Side-chain swaps in a nanobody against a VRR-NUC domain protein

The target is a VRR-NUC domain-containing protein from Pseudomonadota.

Target sequence: MMTVEKDIEKYLIKRAKEIGALVRKCQWVGHNHCPDRILMLPHMTLWVEVKAPKQKPRAGQQREHERMRQHGQWVTVVASRADVDCLIAKLNDSES

Starting nanobody, numbered sequentially along the chain: QVQLVESGGGSVQAGGSLRLSCAASGTLAGIAGLGWFRQAPGKEREGVAALDLLQHVEYYADSVKGRFTVSLDNAKNTVYLQMNSLKPEDTALYYCAATKRLRWSYDRPSDFRYWGQGTQVTVSA

In silico complex, binder last:
């Protein structure tokens, strides 16, 4: 039986590929709290943490995400299929 | 394509509180940022607070940190600015704004395409 978190992650992968993203699973070597997925688009790269509904990144993850943002990285969290749809809409409908 | 309507402005004595509302008609799905700006007579429009809807990050001008809180009610498509411990220097016309740009800053009005009409906040000494 697939967990709700795994279902959301599969949906993220599907929807991201539909808009032309290269999607990869990520893990730091020697460090903790790497976001779950990187989405590579021609004009940007986005790191995505996947959580079960109503869950937020743990404190260590939040600190790592903020450090990544301070180094010019885009980092977000999705916790539902609806979150994924909203994310995809922003990526598709963005203005440079 | 998105229309923004502010409300909740008014007059209050220093130390008081107000909550501004910005109702969005249409969808926020493609909106990457929502911001509050203000303009006092004789001054340039300045960024106050903003929400990054892509990354779920809040921004605040140094002058309002700890006193103002920005939030979003997705069900109502309404963004709020809770303003506490108000000072006379907070007196201004407050604007709600939205952007579809992924690369935007809370302190750059030119990054925001959609603007409300503004709501007046007056803080008496």
């Amino acid at each position: 039986m697939m967990t709700v978190e795994k279902d959301i992650e599969k949906y993220l992968i599907k929807r991201a590929k539909e808009i032309g993203a290269l999607v990869r699973k990520c893990q730091w070597v020697g460090h903790n709290h790497c976001p779950d997925r990187i989405l590579m688009l021609p004009h940007m790269t986005l790191w995505v943490e996947v959580k079960a509904p109503k869950q937020k990144p743990r404190a260590g993850q939040q600190r790592e995400h903020e450090r990544m943002r301070q180094h010019g990285q885009w980092v977000t969290v999705v916790a539902s299929r609806a979150d994924v749809d909203c994310l995809i809409a922003k990526l598709n409908d963005s203005e440079s | 394509q998105v229309q923004l309507v502010e409300s909740g402005g008014g007059s209050v004595q220093a130390g008081g509180s107000l909550r501004l509302s910005c109702a969005a008609s249409g969808t926020l799905a493609g909106i990457a940022g929502l911001g509050w700006f203000r303009q006092a007579p004789g001054k340039e429009r300045e960024g106050v607070a903003a929400l990054d809807l892509l990354q779920h990050v809040e921004y605040y001008a140094d002058s309002v940190k700890g006193r103002f809180t920005v939030s979003l009610d997705n069900a109502k498509n309404t963004v709020y600015l809770q303003m506490n411990s108000l000072k006379p220097e907070d007196t201004a016309l407050y604007y709600c704004a939205a952007t579809k740009r992924l690369r935007w800053s809370y302190d750059r009005p030119s990054d925001f395409r959609y603007w409300g009409q503004g709501t007046q906040v007056t803080v008496s000494a």

Every structure and effect described here is a prediction, and none rests on a binding measurement.

Mutant 1. The swap L54Y changes a leucine in the nanobody's CDR2 that rests against target W74 and K90 and hydrogen-bonds through its backbone to target T76. It is predicted to be very harmful. The mutant has no reliable docked position, so its contacts cannot be read. The site may be too tight for a tyrosine ring and too nonpolar for its hydroxyl. The starting design remains the running best.

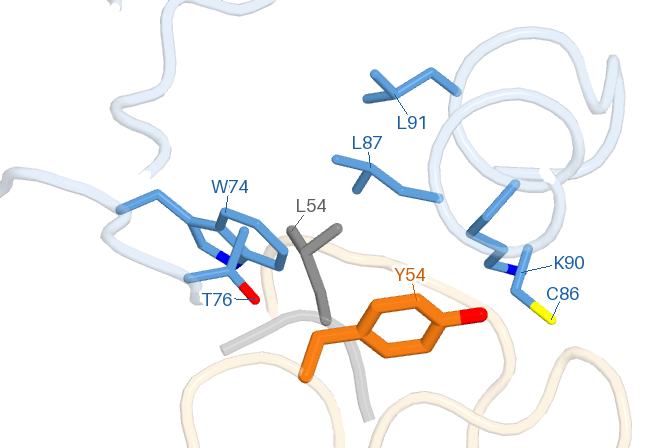
L54Y near target W74, T76, L87 and K90, with the old side chain in gray, the new one in orange and target residues in blue. Each close-up shows one of several predicted models, with close polar atoms joined by dashes; the text follows the consensus of the predictions, so the two can differ.

Mutant 2. R113E reverses the charge of a CDR3 arginine that forms a salt bridge with target E95. The calculation finds the swap neutral. E113 makes no lasting contact, and nanobody K100 and R101 also lose their contacts with that target glutamate. These interactions probably contribute little, as might be expected if they are exposed to water. The swap is not kept.

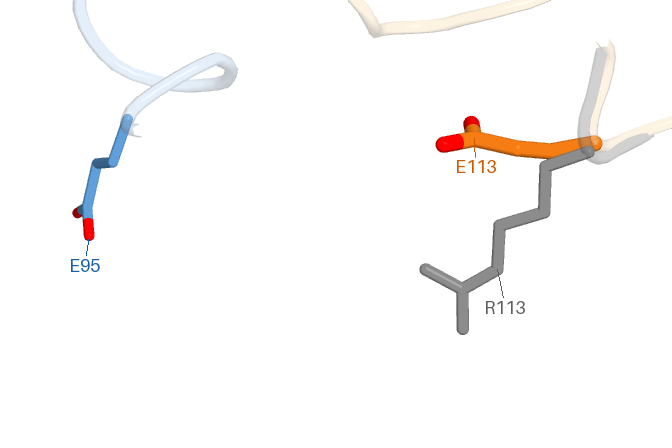
R113E beside target E95.

Mutant 3. R113H replaces the same salt-bridging arginine with a shorter, mostly uncharged histidine. This is predicted to be harmless but brings no gain. H113 does not hold on to the target, nanobody K100 lets go of target E95, and nanobody Q55 stops packing against target R69. Two different replacements now suggest that the salt bridge is dispensable. The running best is unchanged.

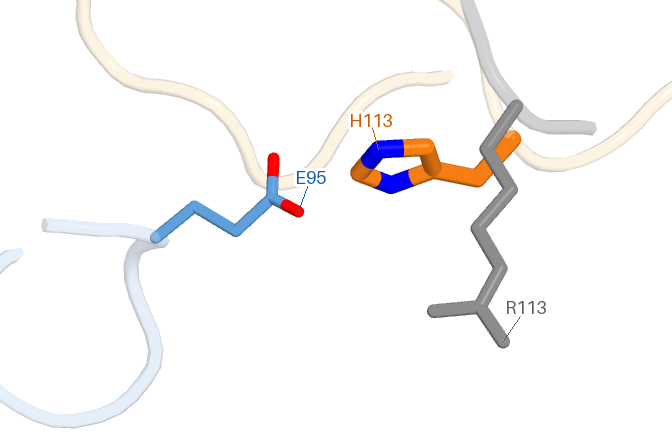
R113H with target E95.

Mutant 4. R103Y puts an aromatic ring in place of a CDR3 arginine that lies against target W74. The swap is computed to be unfavorable and is dropped. Y103 still lies on the tryptophan, but contacts shift elsewhere. Nanobody L53 gains packing with target K90, and nanobody L102 gains a backbone hydrogen bond with target E95. Meanwhile nanobody A29 and L54 lose contacts with target K90, and nanobody Q55 loses its backbone bond to target R69. The bulky ring may nudge the loops into a poorer overall fit.

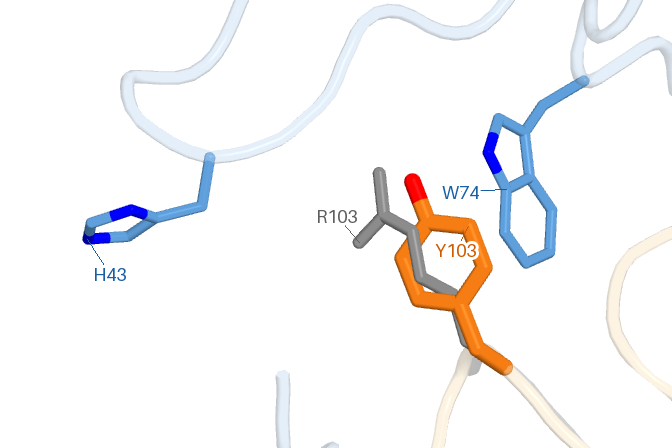
R103Y next to target H43 and W74.

Mutant 5. Y114F removes the hydroxyl from a CDR3 tyrosine that only grazes target E95. The calculation neither favors nor disfavors it. F114 has no persistent target contact, and nanobody Q55 loses its packing against target R69. The hydroxyl seems to matter little at this edge of the interface, and the running best keeps its tyrosine.

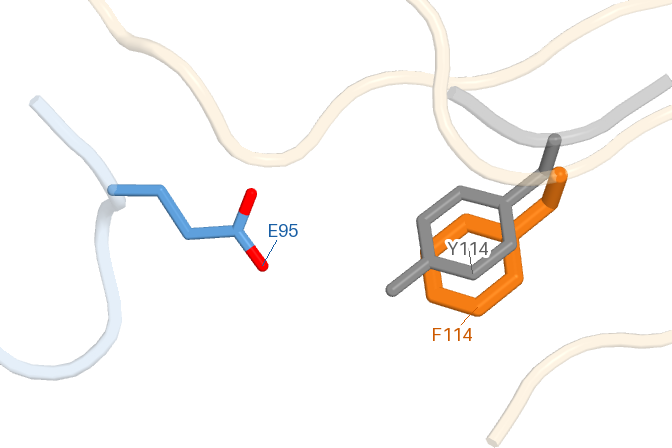
Y114F near target E95.

Mutant 6. Three swaps come together: L53V, Q55K and L102E. In CDR2, L53 brushes target K90, while Q55 packs against target R69, W74 and V75 and hydrogen-bonds to R69 and the V75 backbone. In CDR3, L102 sits against target M44, W74 and S94. The set is strongly disfavored by the calculation, which finds no dependable binding arrangement. A lysine beside target R69 could be repelled, and a glutamate could be costly to bury against target M44 and W74, but no single swap can be blamed. None is kept.

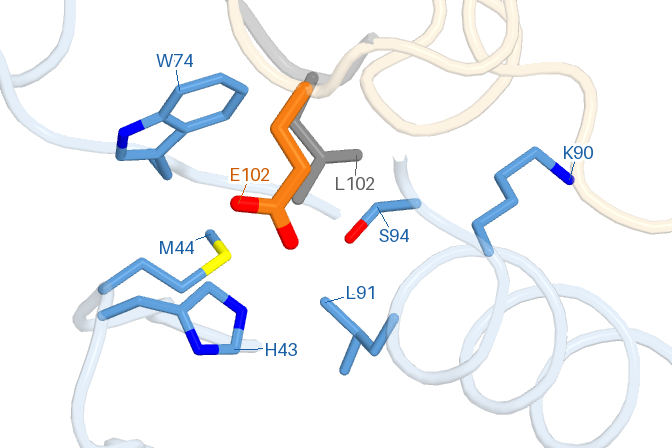
L102E among target M44, W74, K90 and S94, with the mutant superimposed on the earlier design's pose.

Mutant 7. This mutant combines H56N, L102M and R113S. Nanobody H56 hydrogen-bonds to target T76 and the backbone of V77, L102 covers target M44, W74 and S94, and R113 pairs with target E95. The combination is predicted to be very harmful and is discarded. Its placement on the target is too uncertain to give contacts. Since position 113 tolerates two other replacements, suspicion falls more on positions 56 and 102, though their effects are not separated.

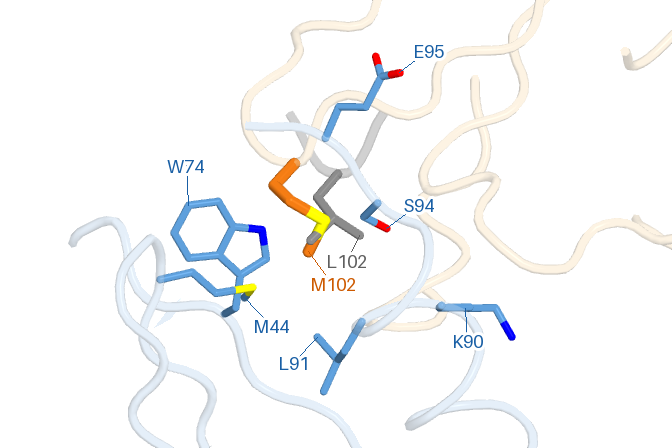
L102M with target M44, W74, K90 and S94.

Mutant 8. L54F gives a phenylalanine to the CDR2 position whose leucine touches target W74 and K90 and bonds through its backbone to target T76. The swap is disfavored by the calculation. F54 keeps those contacts and also reaches target M44, L46, L87 and L91, but nanobody H56 loses its bond to target T76 and nanobody R101 stops packing on target S96. Touching more of the target does not ensure a better fit. Both rings tried here do worse than leucine, perhaps because their bulk displaces neighboring residues, and leucine stays.

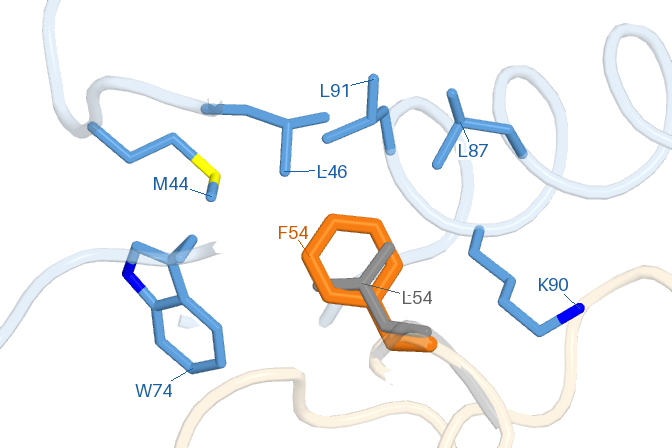
L54F among target M44, L46, W74, L87, K90 and L91.

Mutant 9. R103H exchanges the nanobody arginine lying on target W74 for histidine. The predicted effect is neutral. H103 preserves the packing, although nanobody Q55 loses a hydrogen bond to target R69 and nanobody H56 loses one to the target V77 backbone. A full positive charge appears unnecessary here, and the smaller ring may be easier to accommodate than tyrosine's. The starting design is still the running best.

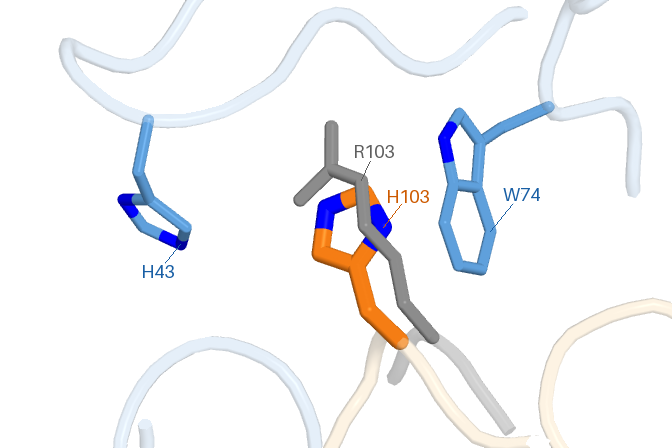
R103H beside target H43 and W74.

Mutant 10. A29E, L53I and R113S alter one residue in each CDR. The backbone of nanobody A29 hydrogen-bonds to target K90, L53 lightly touches the same lysine, and R113 forms the salt bridge with target E95. Together the swaps are computed to be highly unfavorable, and no trustworthy complex emerges. A glutamate at 29 could be repelled by nearby target D93, or a branched isoleucine at 53 could distort CDR2. The mutant cannot distinguish these possibilities, and all three swaps are dropped.

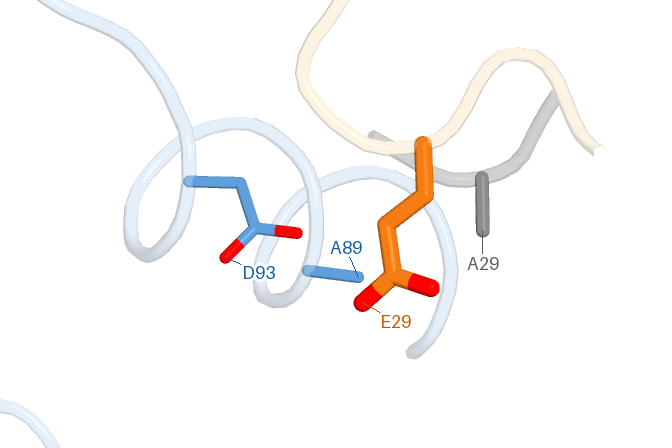
A29E near target A89 and D93.

Mutant 11. Q55Y replaces the CDR2 glutamine that fits against target R69, W74 and V75 and hydrogen-bonds to R69 and the V75 backbone. The calculation strongly disfavors it. The nanobody no longer settles into a credible position. Glutamine's slim amide can both donate and accept hydrogen bonds close to the target strand, a role that a large, rigid ring probably cannot fill. Q55 is retained.

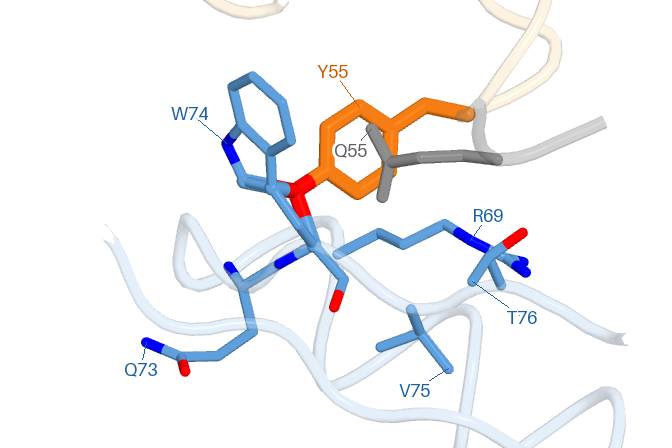
Q55Y with target R69, Q73, W74, V75 and T76.

Mutant 12. L34V shortens a CDR1 leucine that has no regular contact with the target. The swap is predicted to be helpful, and this mutant becomes the running best. V34 does not engage the target either, and nanobody Q55 loses its packing against target R69 and V75, so the contacts do not explain the gain. Valine may change how the nanobody's interior supports its loops.

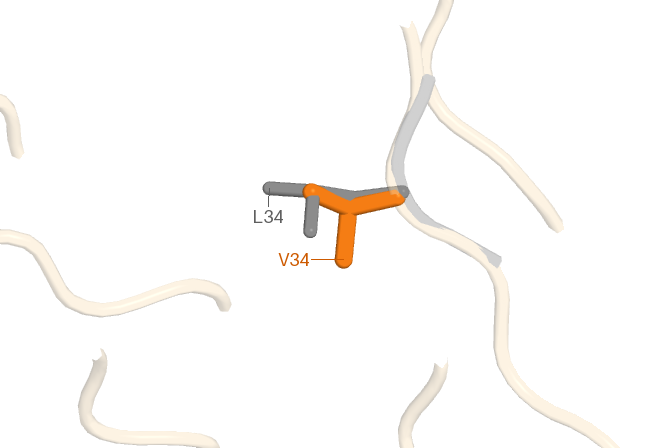
L34V, with no target residue close enough to be drawn.

Mutant 13. With V34 in place, I31F enlarges a CDR1 isoleucine that just skims target K90. The swap is computed to be unfavorable. F31 touches the lysine no more firmly. Nanobody Q55 regains packing against target V75 but loses its backbone bond to target R69, and nanobody R101 stops packing on target E95. The ring may disturb the loops while adding no useful contact of its own. The running best keeps I31.

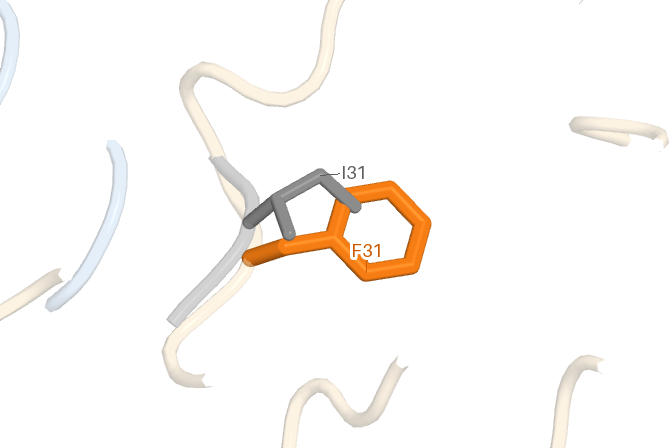
I31F, with no target residue within drawing range.

Mutant 14. R101S trims a CDR3 arginine that lies along target E95 and S96 and hydrogen-bonds to the S96 backbone. This is predicted to be harmless, with no advantage. S101 gives up the packing and bonds to the target E95 backbone instead. The end of the target chain is probably flexible enough to accept either partner. The swap is not carried forward.

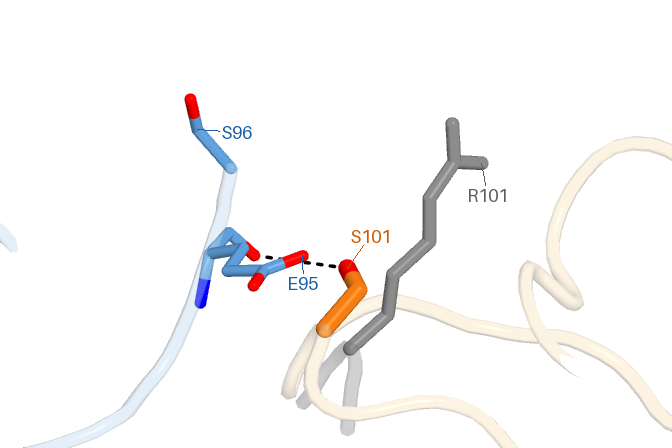
R101S beside target E95 and S96.

Mutant 15. G30P replaces a CDR1 glycine that makes only glancing contact with target A89, K90 and D93. The calculation favors the swap, and it joins V34 in the running best. P30 packs against A89 and D93 on the target's helix. Proline supplies a compact nonpolar surface where glycine has no side chain, and it may also stiffen the loop in a suitable shape.

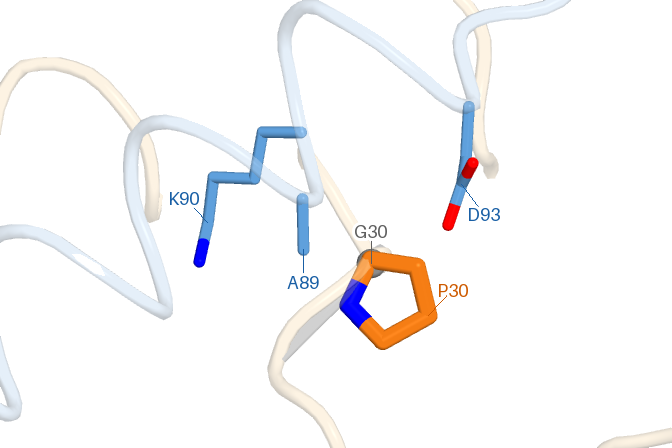
G30P next to target A89, K90 and D93.

Mutant 16. I31F, V57I and L102R are made together. Nanobody I31 grazes target K90, V57 leans on target R69, and L102 packs against target M44, W74 and S94. The combination is predicted to be very harmful and is not kept. All three new residues preserve the old contacts, and R102 adds a hydrogen bond to target S94, so the contacts leave the large setback unexplained. I31F is unfavorable alone in mutant 13 and may contribute, but the shares are unknown.

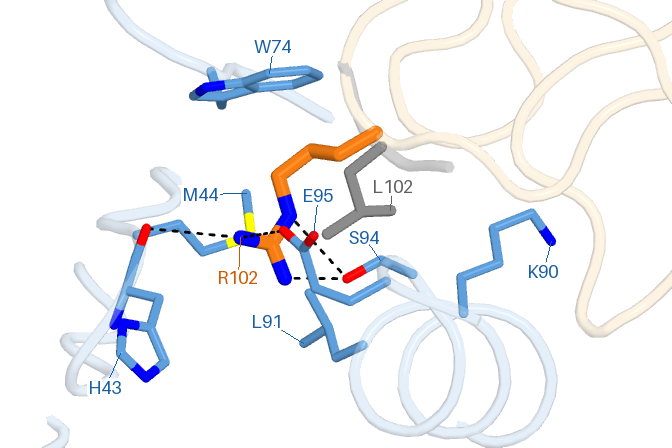
L102R among target M44, W74, S94 and E95.

Mutant 17. The swaps are I31F, A32M and L102R. In the running best, I31 and A32 only brush target K90, and L102 lies against target M44, W74 and S94. This set is computed to be favorable, and all three swaps are carried forward. F31 still hardly meets the target, but M32 packs against target K90 and S94. R102 keeps leucine's contacts, extends to target E95 and S96, and hydrogen-bonds to target S94 and the backbones of S94 and E95. Nanobody R103 gains a bond to the target G72 backbone, nanobody Q55 trades a bond to target R69 for packing, and nanobody R101 stops packing on target S96. Mutant 16 shares two of these swaps, so their value seems to depend on context. Adding M32, keeping V57, or both could make the difference.

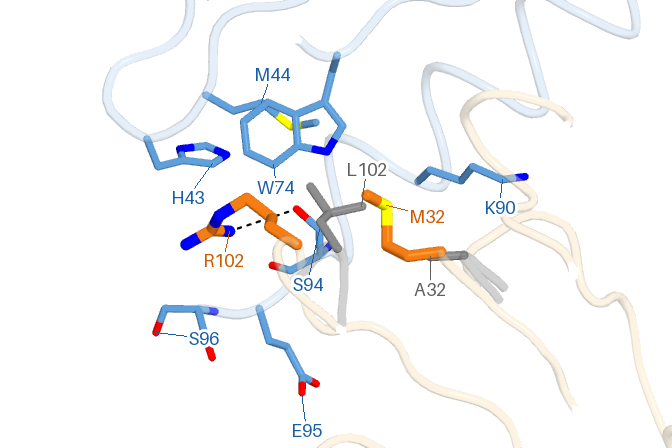
L102R and A32M with target M44, W74, K90, S94, E95 and S96.

Mutant 17 is the best design overall, carrying G30P, I31F, A32M, L34V and L102R. It is strongly favored over the starting design by the calculation, and its interface is modelled with confidence.

Final nanobody: QVQLVESGGGSVQAGGSLRLSCAASGTLAPFMGVGWFRQAPGKEREGVAALDLLQHVEYYADSVKGRFTVSLDNAKNTVYLQMNSLKPEDTALYYCAATKRRRWSYDRPSDFRYWGQGTQVTVSA

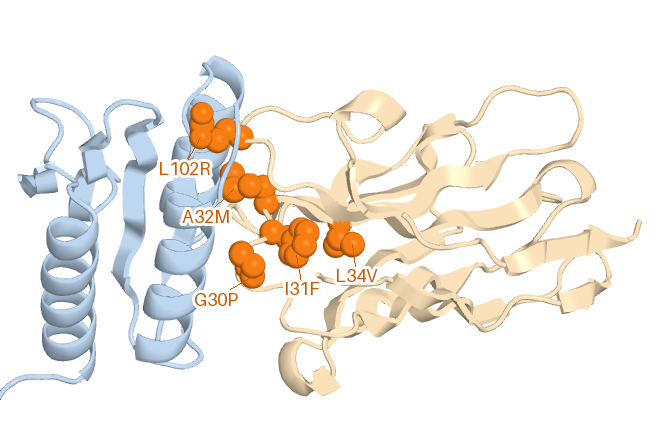
The whole final complex, with the target in pale blue, the nanobody in pale orange and the side chains that differ from the start as orange spheres.

On this target, the predictions favor a binder that covers the strand around target W74 and the neighboring helix around target K90. CDR2 appears to anchor the fit. Nanobody position 54 suits a leucine against target W74 and K90, with its backbone bonded to target T76. Position 55 suits a glutamine that can reach the target V75 backbone, and the best design retains V57 against target R69.

Along the helix, the predictions favor a compact proline at nanobody position 30, beside an A29 whose backbone bonds to target K90. Valine is favored at 34, away from the interface. M32 and R102 are supported only as part of a combination with F31: methionine adds packing, and arginine offers a long stem for target M44 and W74 while bonding to the end of the target chain. Position 103 accepts arginine or histidine against target W74, and positions 101, 113 and 114 tolerate the single swaps tried.

The predictions argue against large aromatic rings at nanobody positions 54, 55 and 103, and against phenylalanine at 31 on its own. Glutamate at 29 or 102 and lysine at 55 deserve caution, although they appear only in combinations. Neither a salt bridge to target E95 nor extra contacts are, by themselves, a dependable sign of better predicted binding.